Researcher: The target is YuxK, a putative DCC family thiol-disulfide oxidoreductase from Roseibium, possibly just one domain of it.

Target sequence: MITVFYDGKCGLCSREINYFKNRQPLKSIAWCDIARDPSVLSQRNILQSEALMFMRVEDETGKVHSRVDAFIVMWGQFRGWRMLARFLSLPGVHALANTAYGYFARRRFEGYGHCKVAAENDGVTVPDLLRKNK

The starting design, a 69-residue minibinder: FRKIIEFAEEVKRRVKSERARRLVELAIEAMREMIRDYEENGPDDPEEEEYLEDVMRFLAALLLPLISN

Structure prediction before any mutation:
Amino acid sequence: MITVFYDGKCGLCSREINYFKNRQPLKSIAWCDIARDPSVLSQRNILQSEALMFMRVEDETGKVHSRVDAFIVMWGQFRGWRMLARFLSLPGVHALANTAYGYFARRRFEGYGHCKVAAENDGVTVPDLLRKNK
Amino acid sequence: FRKIIEFAEEVKRRVKSERARRLVELAIEAMREMIRDYEENGPDDPEEEEYLEDVMRFLAALLLPLISN
């Protein structure tokens, strides 16, 4: 089972998740709205603000992926999206996509009040969240 | 969808490197596969179409640095 931790209060993120909820994945997916129920994140030692900044995907081995790797894991479960996941896995493309996603994620995070509240509750700043790896 | 594919095809024509051209070809193939999957599974849903277009635009934007080679 794959577990996707997403921001259900973000309209853009919700469109993505709603797109895939209507489709049949290769492996079962548990969809967790961590904006509304962050309790599942504490078992994985992930702050709510961290999961709101970059989407997290836990694979079937229990490894948690972030940034583009999370998308690669999730999109790889859907037939029409597997070539995209393969393309993003190419080293040069992967690095560029991570950089581009970082700018997108920062803008999205700064545009929502619930993201700022989560950062305050966790005692972190936006720069702290952007510097976190893996 | 056609505008984004046409843009990617233009990028393919402008890149000089065979390696860069293969990357653009893979990106175009990925876009076509996403479109085919959507059309085969799809009731027409403007929200789903917009999401797919946003992903395709993101992918097309990743191709732009290849032109500078």

Where does it sit?

Modeller: Its second and third helices cover a mostly helical site. Target R15, E16, Y19 and R23 form a polar edge, beside aromatic F20, W75 and W81 and a greasy stretch including M83, L84, F87, L96 and A97. Every structure and outcome here is computed, with nothing made or measured.

Researcher: I need a binder at least as good as the running best, for now the starting design. Does N41H+G42H+E48A+L63V clear that bar?

Modeller: Yes, it is predicted to surpass it, and becomes the running best. Binder A48 gives up the glutamate's links to target N22 and R23, but H41 now meets R23, and H42 hydrogen-bonds to the Y19 backbone. Binder D37 gains hydrogen bonds to target Y19 and W81, while V63 still only grazes F87. No single substitution can be credited.

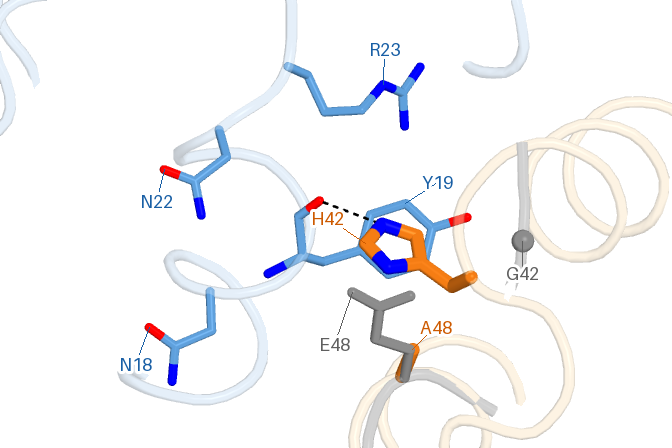
E48A and G42H near target Y19, N22 and R23, with old side chains gray, new ones orange and target residues blue. The close-ups each come from a single predicted structure, whose polar contacts are dashed; only those that persist from model to model count as bonds in the text.

Researcher: Could Y51R+V55A+F58Y+L62Y give a tighter hold?

Modeller: No, the predicted hold is far looser, with no reliable placement. Binder Y51 normally nestles among target Y19, F20 and W81, hydrogen-bonding to E16 and W75. The other positions, also in helix 3, cover hydrophobic surface that may suit the original side chains better.

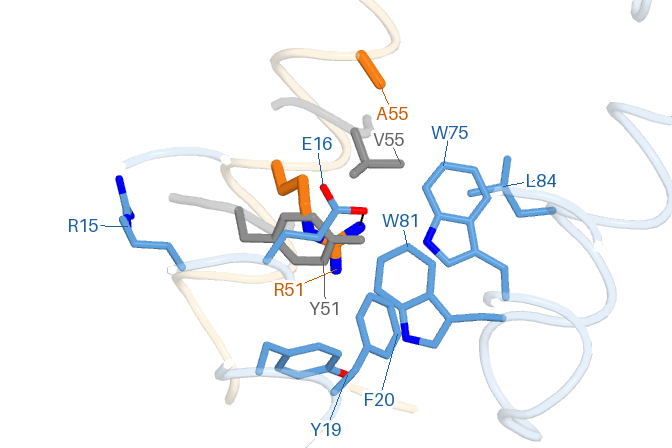
Y51R and V55A near target E16, W75 and W81.

Researcher: Would L23Y+A30L+D37F+Y51S disrupt binding?

Modeller: Yes, severely in the prediction, which finds no convincing pose. Serine cannot fill binder Y51's space, and phenylalanine cannot make D37's hydrogen bonds or its salt bridge to target R23. Added bulk near target M83 and F87 may contribute.

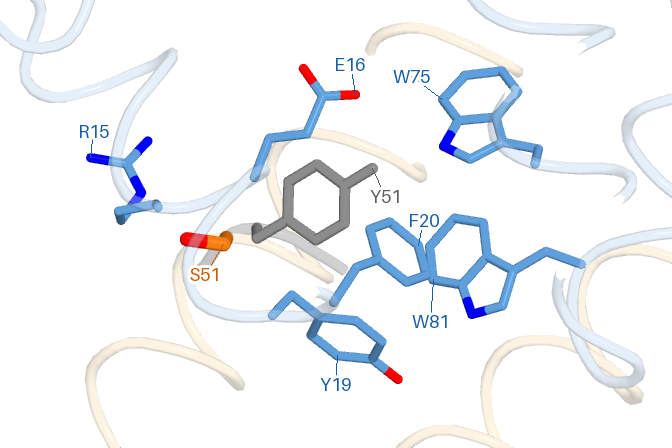
Y51S, laid onto the earlier pose, near target E16, Y19 and W81.

Researcher: Does E50R+L59V clear the bar?

Modeller: It is predicted to match the running best, which stays. Binder R50 trades a salt bridge to target R15 for like-charge contact, and the shorter V59 nearly loses target L84 and F87. Both look costly, so the contacts don't explain the tie.

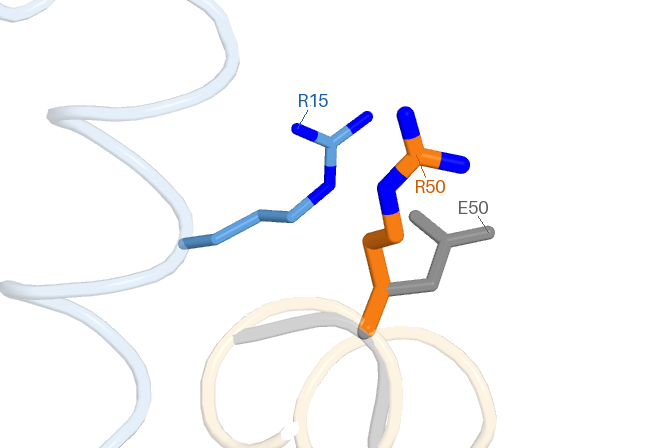
E50R beside target R15.

Researcher: Could D37N+Y51I tighten the hold?

Modeller: No, a far looser hold is expected, and the pose becomes uncertain. Binder position 37 loses the charge facing target R23, and 51 loses its ring and hydroxyl. Either could matter.

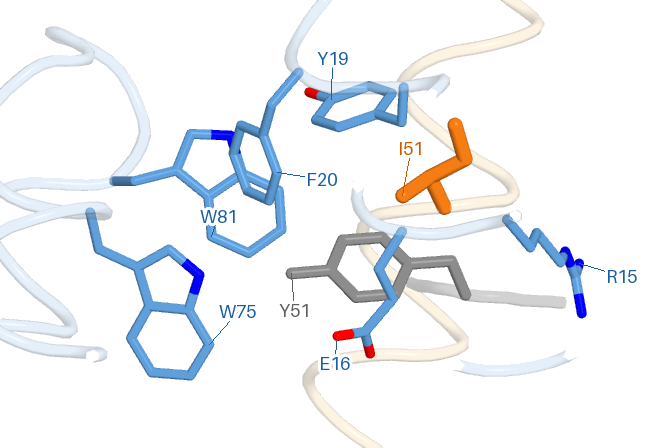
Y51I near target E16, Y19 and W75.

Researcher: Would M34Q+Y38W disrupt binding?

Modeller: Yes, predicted binding is weaker. Binder Q34 keeps target W81 but loses L84, perhaps because a polar amide suits that greasy spot poorly. Binder W38 retains the backbone hydrogen bond to target Y19.

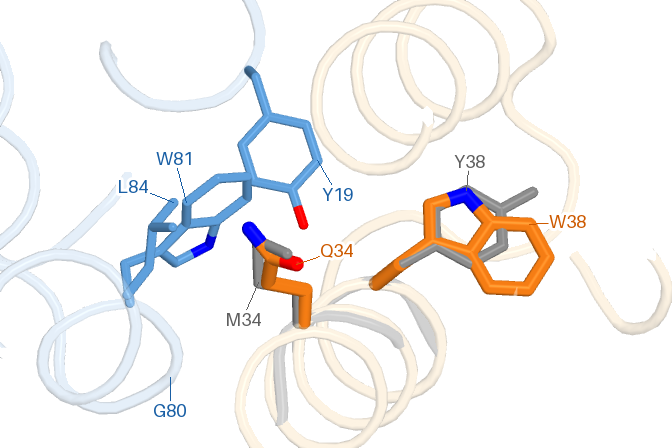
M34Q and Y38W near target Y19, W81 and L84.

Researcher: Does L26N+E29D+L59F+L62M clear the bar?

Modeller: No, it is predicted to fall far short. Binder F59 adds target W75 and L88, M62 adds F87, and D29 keeps M83, but more contact need not mean a better fit. Polar N26 against target F87 is one possible cost.

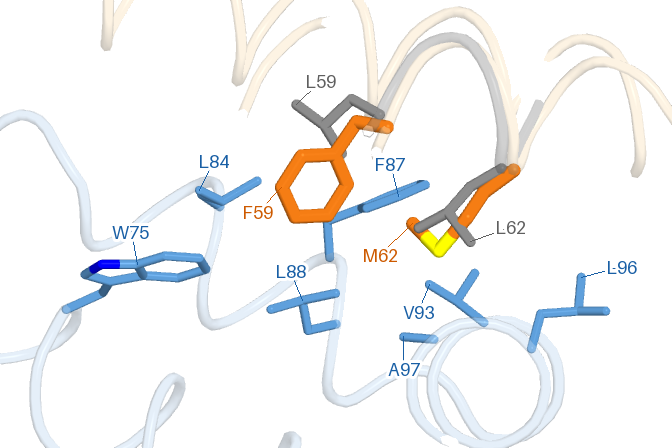
L59F and L62M near target W75, F87 and L96.

Researcher: Could K3H+E50R tighten the hold?

Modeller: Yes, the modelled hold is far tighter, making this the running best. Binder H3, in helix 1, has no steady target contact, and R50 again sits by like-charged target R15. Binder M34 gains a backbone hydrogen bond to target G80, and D54 reaches L12. Since E50R gave only a tie alongside L59V, the cause is unclear.

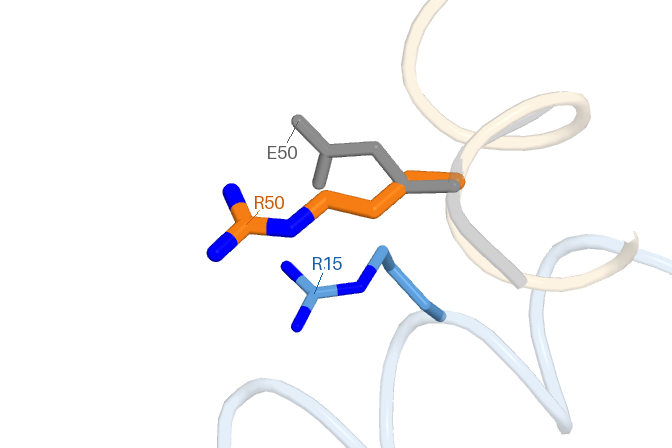
E50R next to target R15.

Researcher: Would K12R+E18P disrupt binding?

Modeller: No, it enhances predicted binding, and both are carried forward. Neither binder position steadily touches the target, though D54 swaps target L12 for a salt bridge with R15. Proline near the start of helix 2 might steady the fold, but that is an inference.

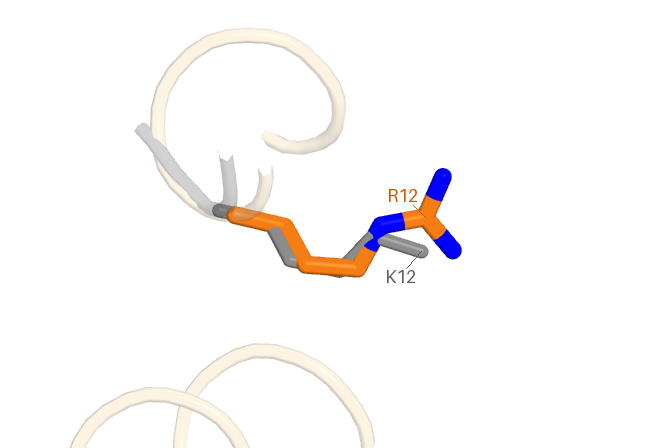
K12R, with no target residue close enough to draw.

Researcher: Does A8L+Y38F clear the bar?

Modeller: No, it is predicted to fall short. Binder L8 is away from the target, and F38 keeps the backbone bond to target Y19. The binder's tail even gains contacts with target F87, V93 and L96, so the interface offers no explanation.

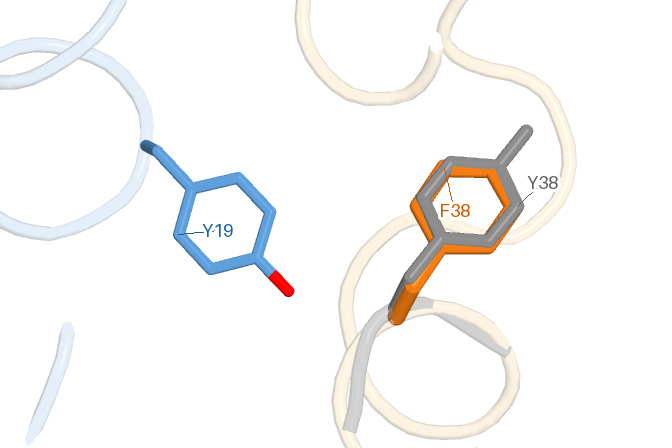
Y38F beside target Y19.

Researcher: Could L23E+A30G+V55G+L62K tighten the hold?

Modeller: No, the computed hold is far looser, without a dependable pose. Charges replace binder leucines near target F87 and L96, while glycines remove side chains facing M83 and W81 and may loosen both helices.

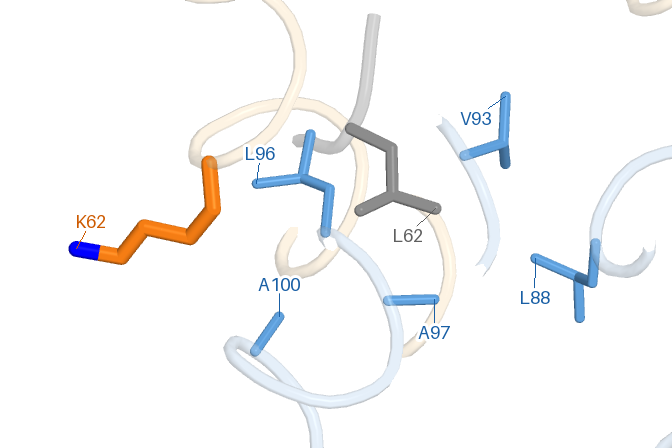
L62K, laid onto the earlier pose, near target L96 and A97.

Researcher: Would H42Y+E47Q+R50E+F58V disrupt binding?

Modeller: Yes, predicted binding drops sharply. Binder V58 loses the ring's contacts with target A97, A100 and F104, a plausible cause. Binder Q47 gives up a salt bridge to target R15 as E50 restores one, and Y42 keeps Y19 while adding R23.

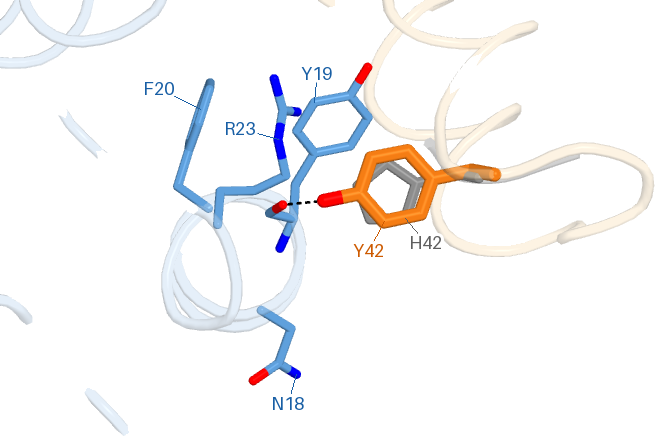
H42Y near target Y19 and R23.

Researcher: Does E29D+E47D clear the bar?

Modeller: Yes, it is a predicted match, so the running best stays. The shorter binder D29 just brushes target M83, and D47 touches R15 without the salt bridge. Neither original contact seems essential.

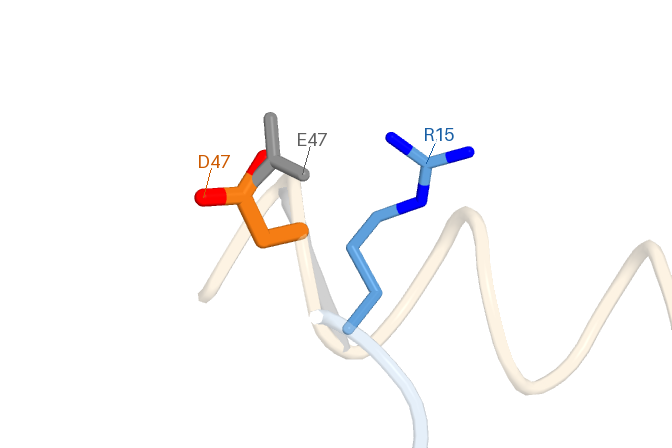
E47D beside target R15.

Researcher: Could E29D+A48E+Y51I+D54F tighten the hold?

Modeller: No, a far looser hold is predicted, with no trustworthy pose. Binder D29 has been tolerated, and E48 was in the starting design. Suspicion falls on losing Y51's ring or D54's salt bridge to target R15.

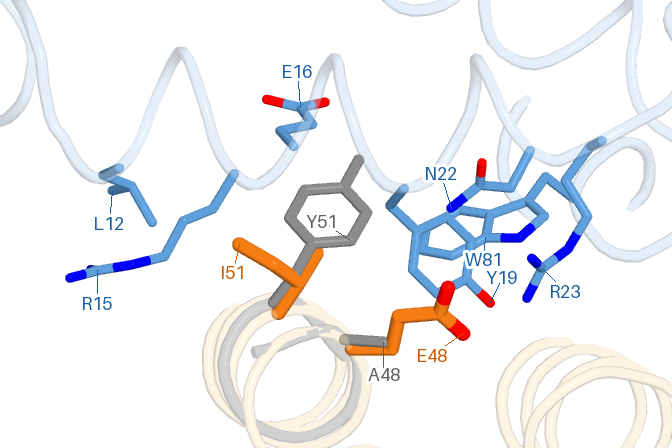
Y51I and A48E near target E16, Y19 and R23.

Researcher: Would Y38F+E47D disrupt binding?

Modeller: No, modelled binding looks undisturbed, and the running best stays. Binder F38 keeps its backbone bond to target Y19, which needs no hydroxyl, and D47 again drops the R15 salt bridge. This suggests A8L caused the earlier decline with Y38F.

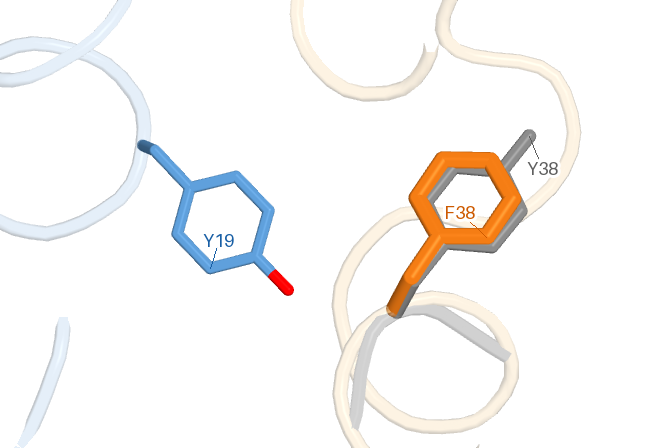
Y38F next to target Y19.

Researcher: Does L26M+H42Y+A48L+V55W clear the bar?

Modeller: No, it falls far short in the prediction, and its placement is unresolved. Tryptophan may be too large where binder V55 meets target W75 and W81, though the changes facing Y19 and F87 could share the blame.

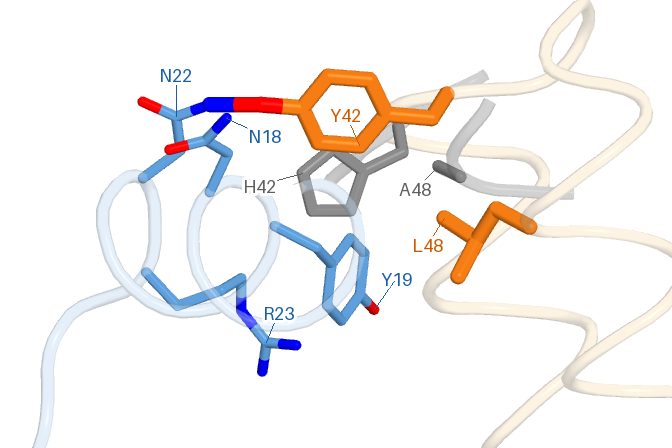
H42Y and A48L near target Y19 and R23.

Researcher: Could L26A+Y51F tighten the hold?

Modeller: No, the expected hold is far looser. Binder F51 stays among the target's aromatics but loses the hydrogen bonds to E16 and W75, along with contact to R15. That points to the hydroxyl, although A26 also offers target F87 less surface.

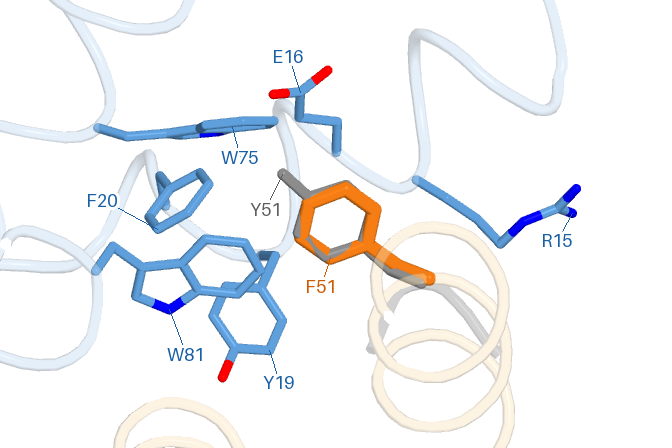
Y51F near target E16, W75 and W81.

Researcher: Would H41I+I67V disrupt binding?

Modeller: Yes, predicted binding is much weaker. Binder I41 still meets target R23, and position 67 has no steady contact either way. Histidine's polar ring may suit arginine better, but the contacts don't account for the drop.

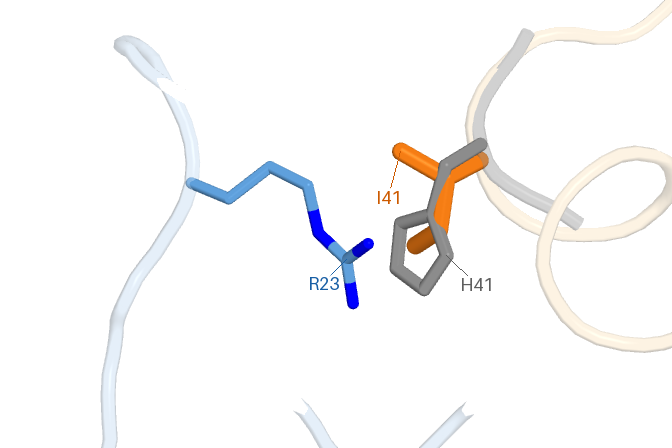
H41I beside target R23.

Researcher: Does A30K+L59F clear the bar?

Modeller: No, it is predicted to fall far short, with no settled pose. A long, charged lysine replaces the small binder alanine against target M83 and L84. F59, facing target L84 and F87, kept a pose earlier, so K30 is the likelier cause of losing it.

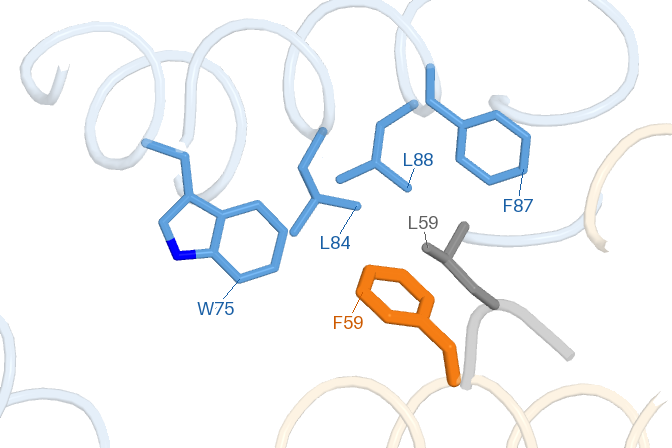
L59F near target L84 and F87.

Researcher: Which design is best overall?

Modeller: The one carrying K3H+K12R+E18P+N41H+G42H+E48A+E50R+L63V. It is predicted to bind far better than the start, with a confidently modelled interface.

Its sequence: FRHIIEFAEEVRRRVKSPRARRLVELAIEAMREMIRDYEEHHPDDPEAERYLEDVMRFLAALVLPLISN

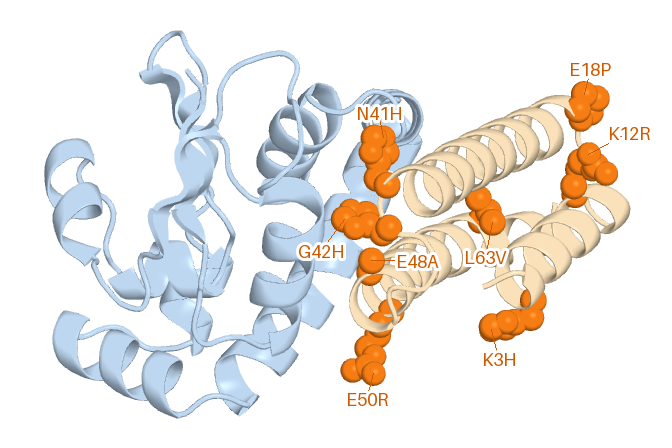
The final complex, with the target pale blue, the binder pale orange and side chains that differ from the start as orange spheres.

Researcher: What does this target want from a binder?

Modeller: The predictions favor tyrosine at binder position 51, its ring among target Y19, F20 and W81 and its hydroxyl near E16 and W75. Every variant replacing it fares far worse, though each carries other substitutions too. At the polar edge, they favor binder D37 and the histidines at 41 and 42 around target Y19 and R23, with D54 facing R15.

Over the greasy stretch, they favor well-fitted hydrophobic binder residues: small A30 and V55, aromatic F58, and L26, M34, L59 and L62. Charges, glycines and extra bulk there appear in poorly scoring variants and are best avoided. Binder positions 29, 38 and 47 tolerate conservative changes, and position 50 need not pair its charge with target R15.